Nanobody substitutions against an Ancylostoma tissue metalloprotease inhibitor

An aspartate on a strand of the target, held by both an arginine and a tyrosine of the nanobody, was the most distinctive residue of this site. It lay beside an aromatic patch on the tissue metalloprotease inhibitor of Ancylostoma. Nothing was measured at the bench: the structures and all effects on binding were computed.

Target sequence: MRVAIVFIACFAVAHACKCEKKPRPPLEKLLCQSQFVTHAKVTKKRIDGYFIYYDLEHKEVYKPKDRSIPIELFSWREKENCGVPDLEEGKEYLIGGKVTDYGDGDLVISVSRCDLLRNWTDVSGEEKKLLGTFKCENQS

Starting nanobody: EVQLVESGGGVVQPGGSLRLSCVASRITISTRIMAWYRQTPGNQRDWLATILPSGAGLYADSVKGRFTVSRDNAKNTVYLQMNSLRPEDTALYYCRDQLANYWGQGTLVTVSS

Folding the sequences together gives this model.
């Protein structure tokens, strides 16, 4: 039970990335689930332990609008942890994910395979209009 | 501002043990991903171990089974227990707040006969 409990807990979180077994939600749902949403260019990529870091050049931040977000984006390195190891330097993406606010001025953004991640070239004109206008229930 | 202060380094013979400490100020380590790294002259810092907010430890293959990361939340301190030390473990050892990218000053470990 000891090893099996730890193993199950770790593997339930790490190995079966839940969202990979389900259809991807529509864009509007991903926008509202996201704590940040940005159109950004990846300028640098580095691996550091179990994490991969991307430096972003934010072209436009759609969410939040009332504060800035960092340029450094982190992810788990391994796909088994829902990691995103495969963004390419020089490419532009639509990215939405999690904001962790430690409350001491340390704001961190992260993305997982389950979050909003699209090649910018695949974002249609109609979707770009939605990015500028979307509203979520907390907005109402 | 934020300080991470490592201690516990020293000179030890091969096969010996040391316990490193990292005392944090101005952050609460129980909610952080804390890590240990080491650096030899002329090389980049190498990741060794990470302790997650859950208390779970992650390890590089080179130290797995010999090193154990732990913490004492009441003392706001992260530990690295190093056993079965080898001459190649000689390095400057650093504590890090992984995501906020705060580093300590390092503590020197020398393993020699």
């Amino acid at each position: 039970m000891r090893v099996a409990i730890v193993f199950i807990a770790c593997f339930a979180v790490a190995h079966a990335c839940k969202c990979e077994k389900k259809p991807r939600p529509p864009l509007e749902k991903l926008l509202c689930q996201s704590q940040f949403v940005t159109h950004a260019k990846v300028t640098k990529k580095r691996i550091d332990g179990y994490f991969i870091y991307y430096d972003l050049e934010h072209k436009e931040v759609y969410k939040p609008k009332d504060r800035s977000i960092p340029i450094e984006l982190f992810s788990w390195r391994e796909k088994e942890n829902c990691g995103v190891p495969d963004l390419e330097e020089g490419k532009e993406y639509l990215i939405g994910g999690k904001v962790t606010d430690y409350g001491d001025g340390d704001l961190v953004i992260s993305v997982s395979r389950c979050d909003l991640l699209r090649n910018w070239t695949d974002v249609s004109g109609e979707e770009k209009k939605l990015l500028g206008t979307f509203k979520c229930e907390n907005q109402s | 501002e934020v300080q991470l202060v490592e201690s516990g380094g020293g000179v030890v013979q091969p096969g010996g043990s040391l316990r490193l400490s990292c005392v944090a100020s101005r952050i609460t380590i129980s909610t952080r991903i804390m890590a240990w790294y080491r650096q030899t002259p002329g090389n980049q810092r190498d990741w060794l171990a990470t302790i997650l907010p859950s208390g779970a430890g992650l390890y590089a293959d080179s130290v797995k089974g010999r090193f154990t990361v732990s913490r004492d939340n009441a003392k706001n301190t992260v530990y690295l227990q190093m056993n079965s030390l080898r001459p190649e473990d000689t390095a400057l050892y650093y504590c890090r707040d992984q995501l906020a990218n705060y580093w300590g000053q390092g503590t020197l470990v020398t393993v020699s006969s």

Numbering is sequential along each chain and follows no antibody scheme. The aspartate was target Asp48, and its partners were binder Arg96 and Tyr37. Binder Ile33, Trp47, Leu52 and Leu58 covered target Tyr50, Phe51 and Trp76, while CDR1 and CDR3 reached the acidic stretch around target Asp106. Both chains have a Tyr102. Each mutant was compared with the reference, the best design up to that point.

1. Arg32Tyr replaced a CDR1 arginine that lay against target Tyr102 and formed salt bridges with Asp104 and Asp106. The predicted effect was negative, and the starting design remained the reference. The mutant could not be placed reliably on the target, but losing a positive charge beside the aspartates was a likely cause.

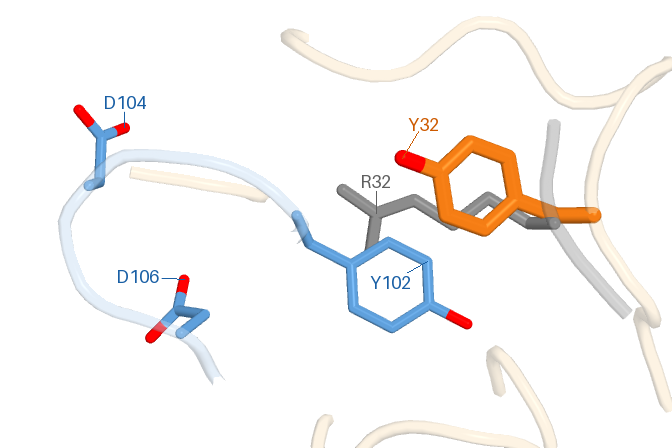
Arg32Tyr is shown with the old side chain gray, the new one orange, and target Tyr102, Asp104 and Asp106 blue. Here and below, any dashes link polar atoms that lie close in one sampled model; the discussion ignores those that don't recur across predictions.

2. In CDR3, Gln98Val changed a residue that touched target Phe51 and hydrogen-bonded to Tyr53 through both backbone and side chain. This was predicted to weaken binding, so Gln98 stayed. The new contacts were uncertain; a short, branched valine probably could not reproduce glutamine's reach or polar interactions.

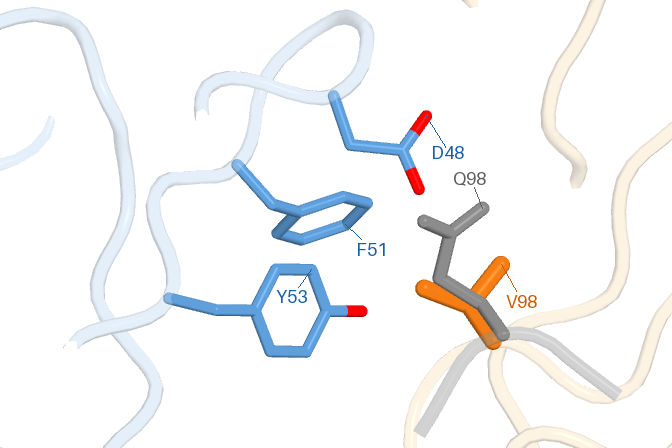
Gln98Val is shown with target Asp48, Phe51 and Tyr53.

3. The binder's own Tyr102, in CDR3, rested on target Asp106 and hydrogen-bonded to it. Tyr102Ile was expected to reduce affinity and was dropped. No dependable complex emerged, though isoleucine has no hydroxyl to offer a carboxylate, which may account for the loss.

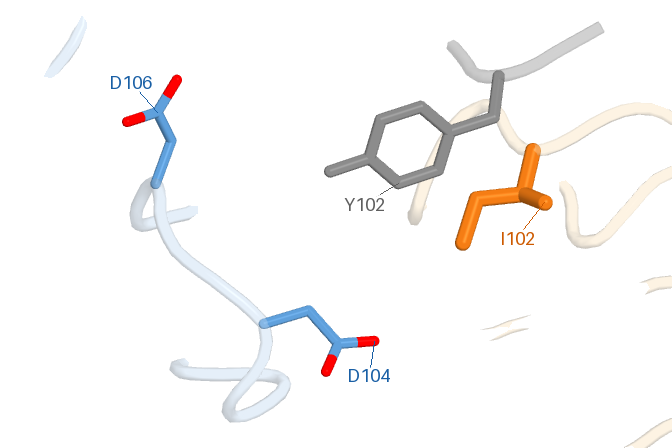
Binder Tyr102Ile appears with target Asp104 and Asp106.

4. Thr31Arg lengthened a CDR1 residue that only grazed target Tyr102. It was predicted to strengthen binding greatly, and this mutant became the reference. Arg31 packed against target Tyr102 and hydrogen-bonded to the backbone of Asp101 and Tyr102, while binder Gln98 gained a hydrogen bond to the backbone of target Asp48. The larger side chain probably helped by engaging surface that threonine could hardly reach.

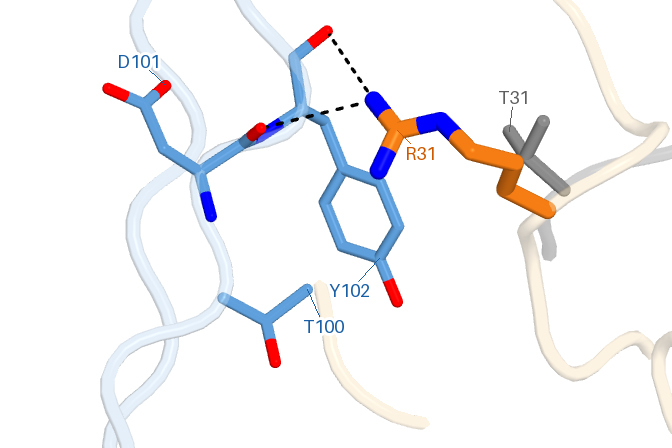
Thr31Arg is drawn with target Thr100, Asp101 and Tyr102.

5. Gln98Arg altered the glutamine that now touched target Phe51 and linked the Asp48 backbone to Tyr53. The substitution was predicted to be severely damaging and was not kept. With no trustworthy structure, the reason is an inference: despite the acidic residues nearby, arginine may have been too long for this spot, or repelled by target Arg46.

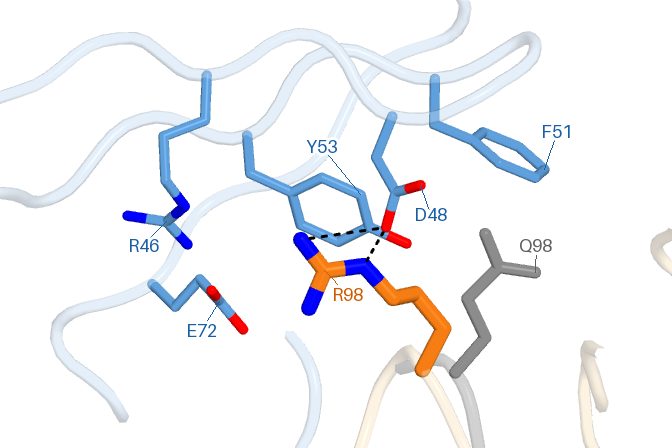
Gln98Arg appears with target Arg46, Asp48, Phe51, Tyr53 and Glu72.

6. Arg32Tyr was repeated with Arg31 next door, the old side chain still touching target Tyr102 and pairing with Asp104 and Asp106. The predicted effect was strongly negative, and Arg32 was retained. The binding geometry was unresolved, but a neighbouring arginine apparently could not stand in for the lost charge.

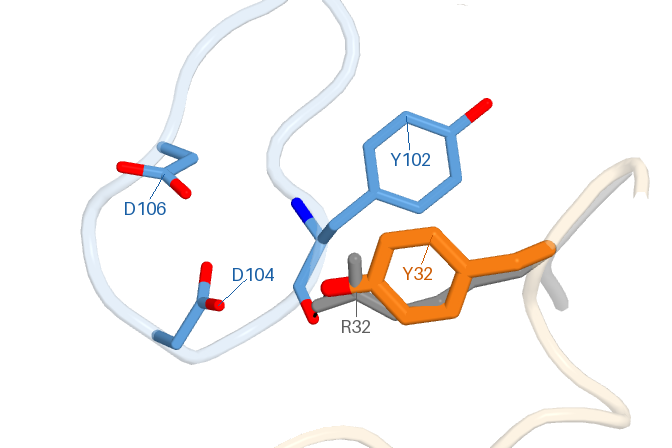
Arg32Tyr is drawn with target Tyr102, Asp104 and Asp106.

7. Ile27Tyr put an aromatic ring at a CDR1 position that only brushed target Asp104 and Asp106. It was expected to reduce affinity sharply and was discarded. The mutant had no convincing placement, and such faint original contacts do not explain the result. Isoleucine may have supported the shape of the loop.

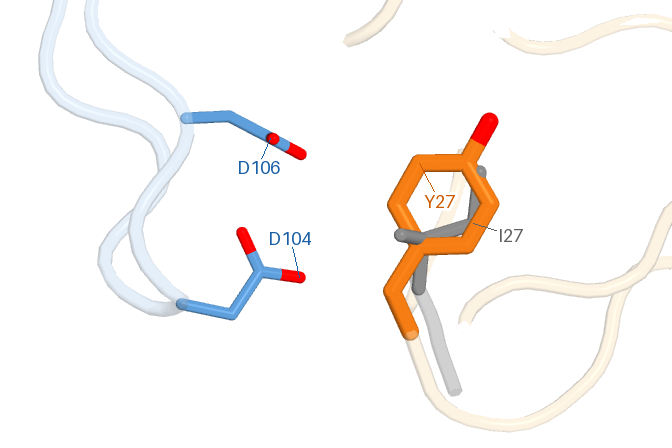
Ile27Tyr is laid onto the earlier design's pose, with target Asp104 and Asp106.

8. Arg32Phe exchanged the arginine contacting target Tyr102, Asp104 and Asp106 for a nonpolar ring. Binding was predicted to weaken greatly, leaving the reference unchanged. No new contacts could be assigned. Because phenylalanine fared like tyrosine, the hydroxyl was unlikely to be the problem, and the missing salt bridges were the simpler explanation.

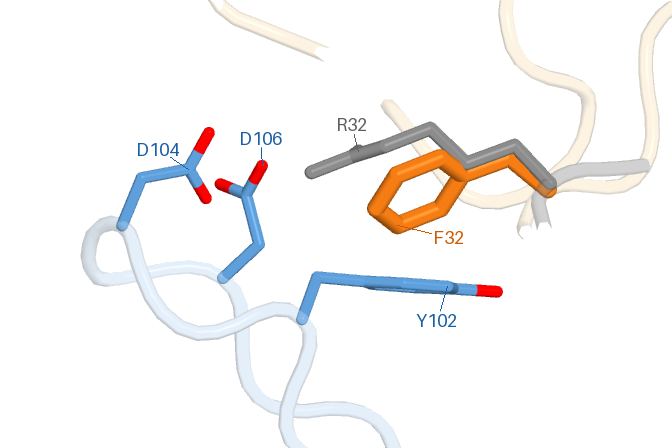
Arg32Phe is superimposed on the earlier design's pose, with target Tyr102, Asp104 and Asp106.

9. Leu99Asn placed an amide where a CDR3 leucine sat against target Phe74 and Val108. This was predicted to be advantageous, and Asn99 joined Arg31 in the reference. The asparagine preserved that packing and added a hydrogen bond to target Tyr53, while binder Ile33 gained contact with target Phe74. Being close to leucine in size, it probably filled much the same space while giving the tyrosine a polar partner.

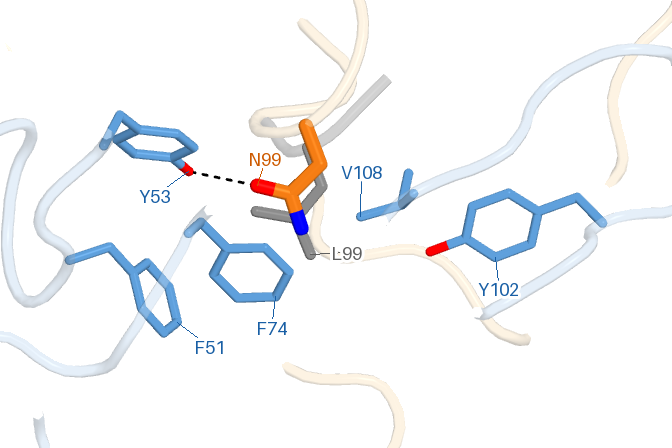
Leu99Asn is shown with target Phe51, Tyr53, Phe74, Tyr102 and Val108.

10. Arg31Ile replaced an arginine whose steady contact in the current reference was packing against target Tyr102. The substitution was predicted to be tolerated, with little change either way, so Arg31 stayed. Isoleucine leaned on the same tyrosine, suggesting that, in this background, packing mattered more at position 31 than charge.

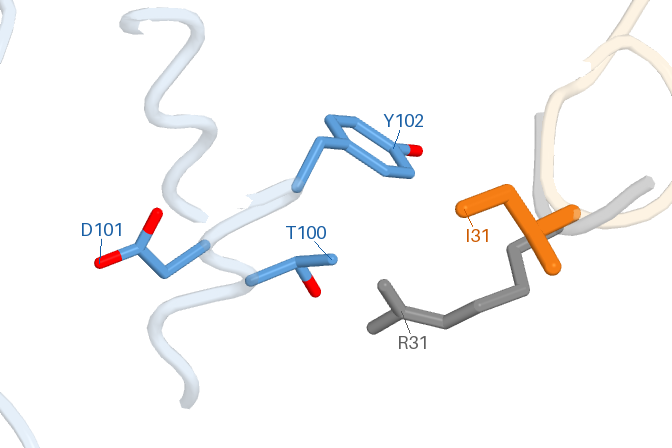
Arg31Ile appears with target Thr100, Asp101 and Tyr102.

11. With Asn99 in place, Arg32Tyr again removed the arginine that met target Tyr102, Asp104 and Asp106. It was predicted to be highly damaging and was set aside. The complex was again poorly defined; the new hydrogen bond in CDR3 seemingly did not relieve the dependence on charge pairing in CDR1.

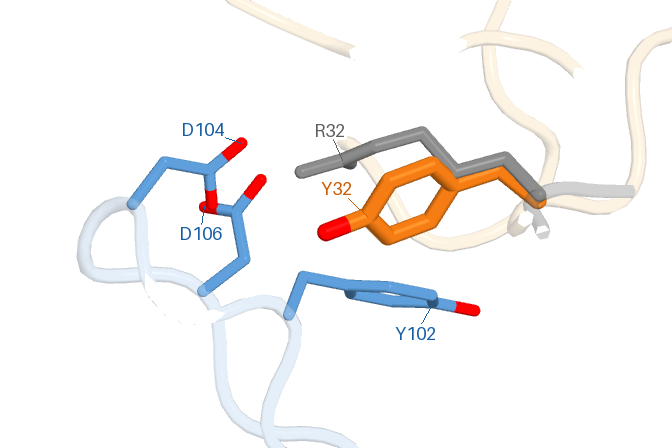
Arg32Tyr is overlaid on the earlier design's pose, with target Tyr102, Asp104 and Asp106.

12. Gln98Trp introduced an indole where glutamine contacted target Phe51 and hydrogen-bonded with Tyr53 and the Asp48 backbone. A large negative effect was predicted, and the reference stood. The mutant's orientation was uncertain. Taken with valine and arginine, the result suggested that this position needed glutamine's particular size and amide group, even among aromatic neighbours.

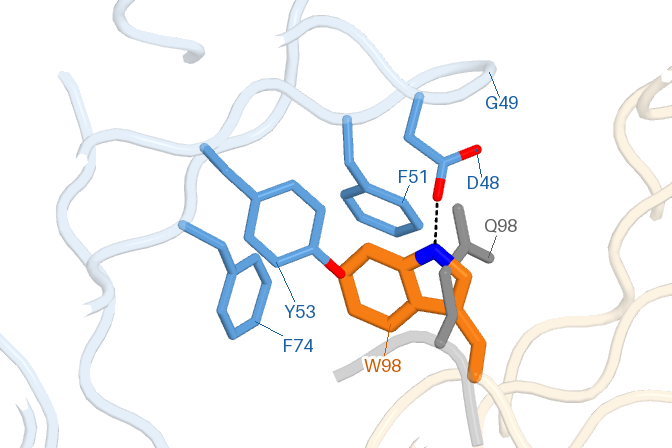
Gln98Trp is drawn with target Asp48, Gly49, Phe51, Tyr53 and Phe74.

13. Ala56Ile enlarged a CDR2 residue that had no persistent contact with the target. The predicted effect was essentially neutral, and Ala56 was kept. Isoleucine made no lasting contact either, so its extra hydrophobic surface presumably had nothing to cover.

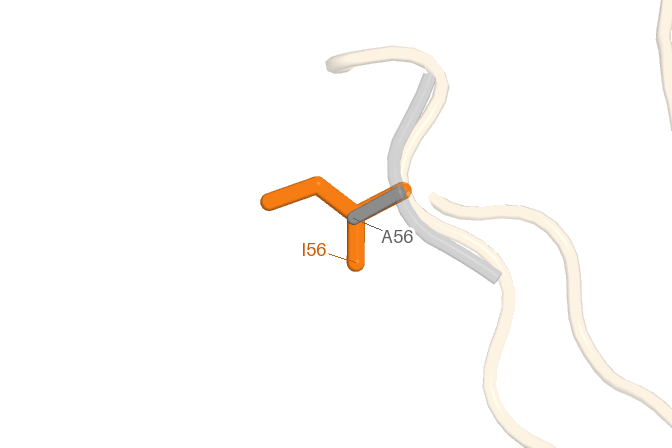
Ala56Ile is shown with no target residue near enough to draw.

14. Arg32His put an imidazole in place of the arginine lying on target Tyr102 and bridging to Asp104 and Asp106. This was expected to reduce affinity greatly and was not carried forward. No reliable structure resulted. Histidine is shorter and mostly uncharged at neutral pH, so it probably shared the other rings' inability to maintain the salt bridges.

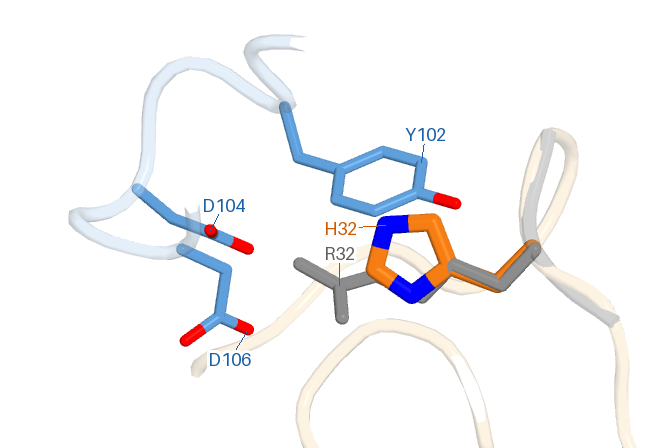
Arg32His is laid onto the earlier design's pose, with target Tyr102, Asp104 and Asp106.

15. Ala100Phe enlarged a CDR3 alanine that had touched target Asp106 at the start but had no persistent contact in the reference. It was expected to enhance affinity greatly, and the mutant became the reference. Phe100 packed against target Tyr102, Asp106 and Val108, and the backbone of binder Arg31 gained a hydrogen bond to target Tyr102. The ring probably filled space that alanine had left empty, and may have steadied the neighbouring CDR1 contact.

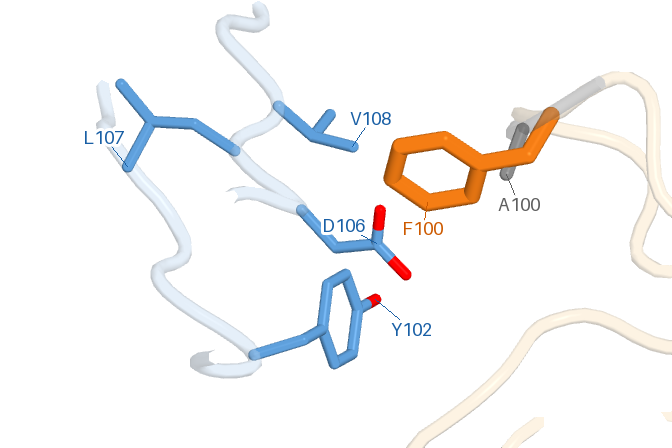
Ala100Phe appears with target Tyr102, Asp106, Leu107 and Val108.

The best design overall combined Thr31Arg, Leu99Asn and Ala100Phe. It was predicted to bind far better than the starting nanobody, and its interface was modelled with confidence.

Final nanobody: EVQLVESGGGVVQPGGSLRLSCVASRITISRRIMAWYRQTPGNQRDWLATILPSGAGLYADSVKGRFTVSRDNAKNTVYLQMNSLRPEDTALYYCRDQNFNYWGQGTLVTVSS

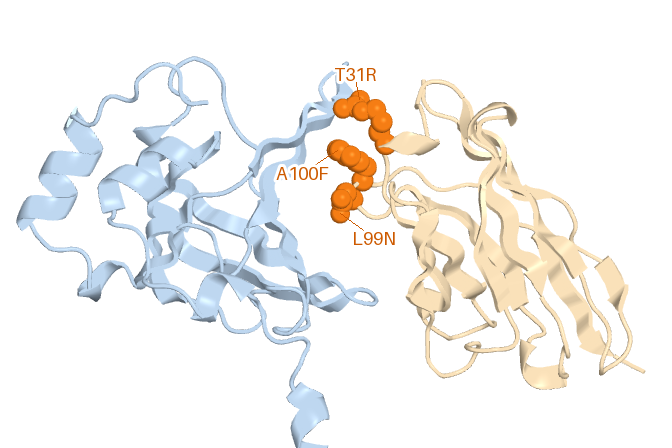
The whole final complex is shown with the target pale blue, the binder pale orange, and side chains that differ from the start as orange spheres.

Against this target, the predictions favored arginines placed directly opposite the aspartates. In the final complex, binder Arg32 paired with target Asp106, which also accepted a hydrogen bond from binder Tyr102. Binder Arg96 and Tyr37 held target Asp48 in the same manner, although Arg96 lay near the like charge of target Arg46. Hydrophobic binder residues at 33, 47, 52 and 58 covered the aromatic patch. Those positions, like 37 and 96, were never varied, so their importance rested on modelled contacts alone.

Elsewhere on the binder, the predictions favored glutamine at 98 to reach the target Asp48 backbone, asparagine at 99 to hydrogen-bond with target Tyr53, and phenylalanine at 100 to pack against target Tyr102 and Val108. Position 31 suited a side chain large enough to lie on target Tyr102, whether arginine or isoleucine, while added bulk at 56 brought nothing. The substitutions to avoid, on these predictions, were aromatic rings at binder position 32, valine, arginine or tryptophan at 98, isoleucine at 102, and tyrosine at 27.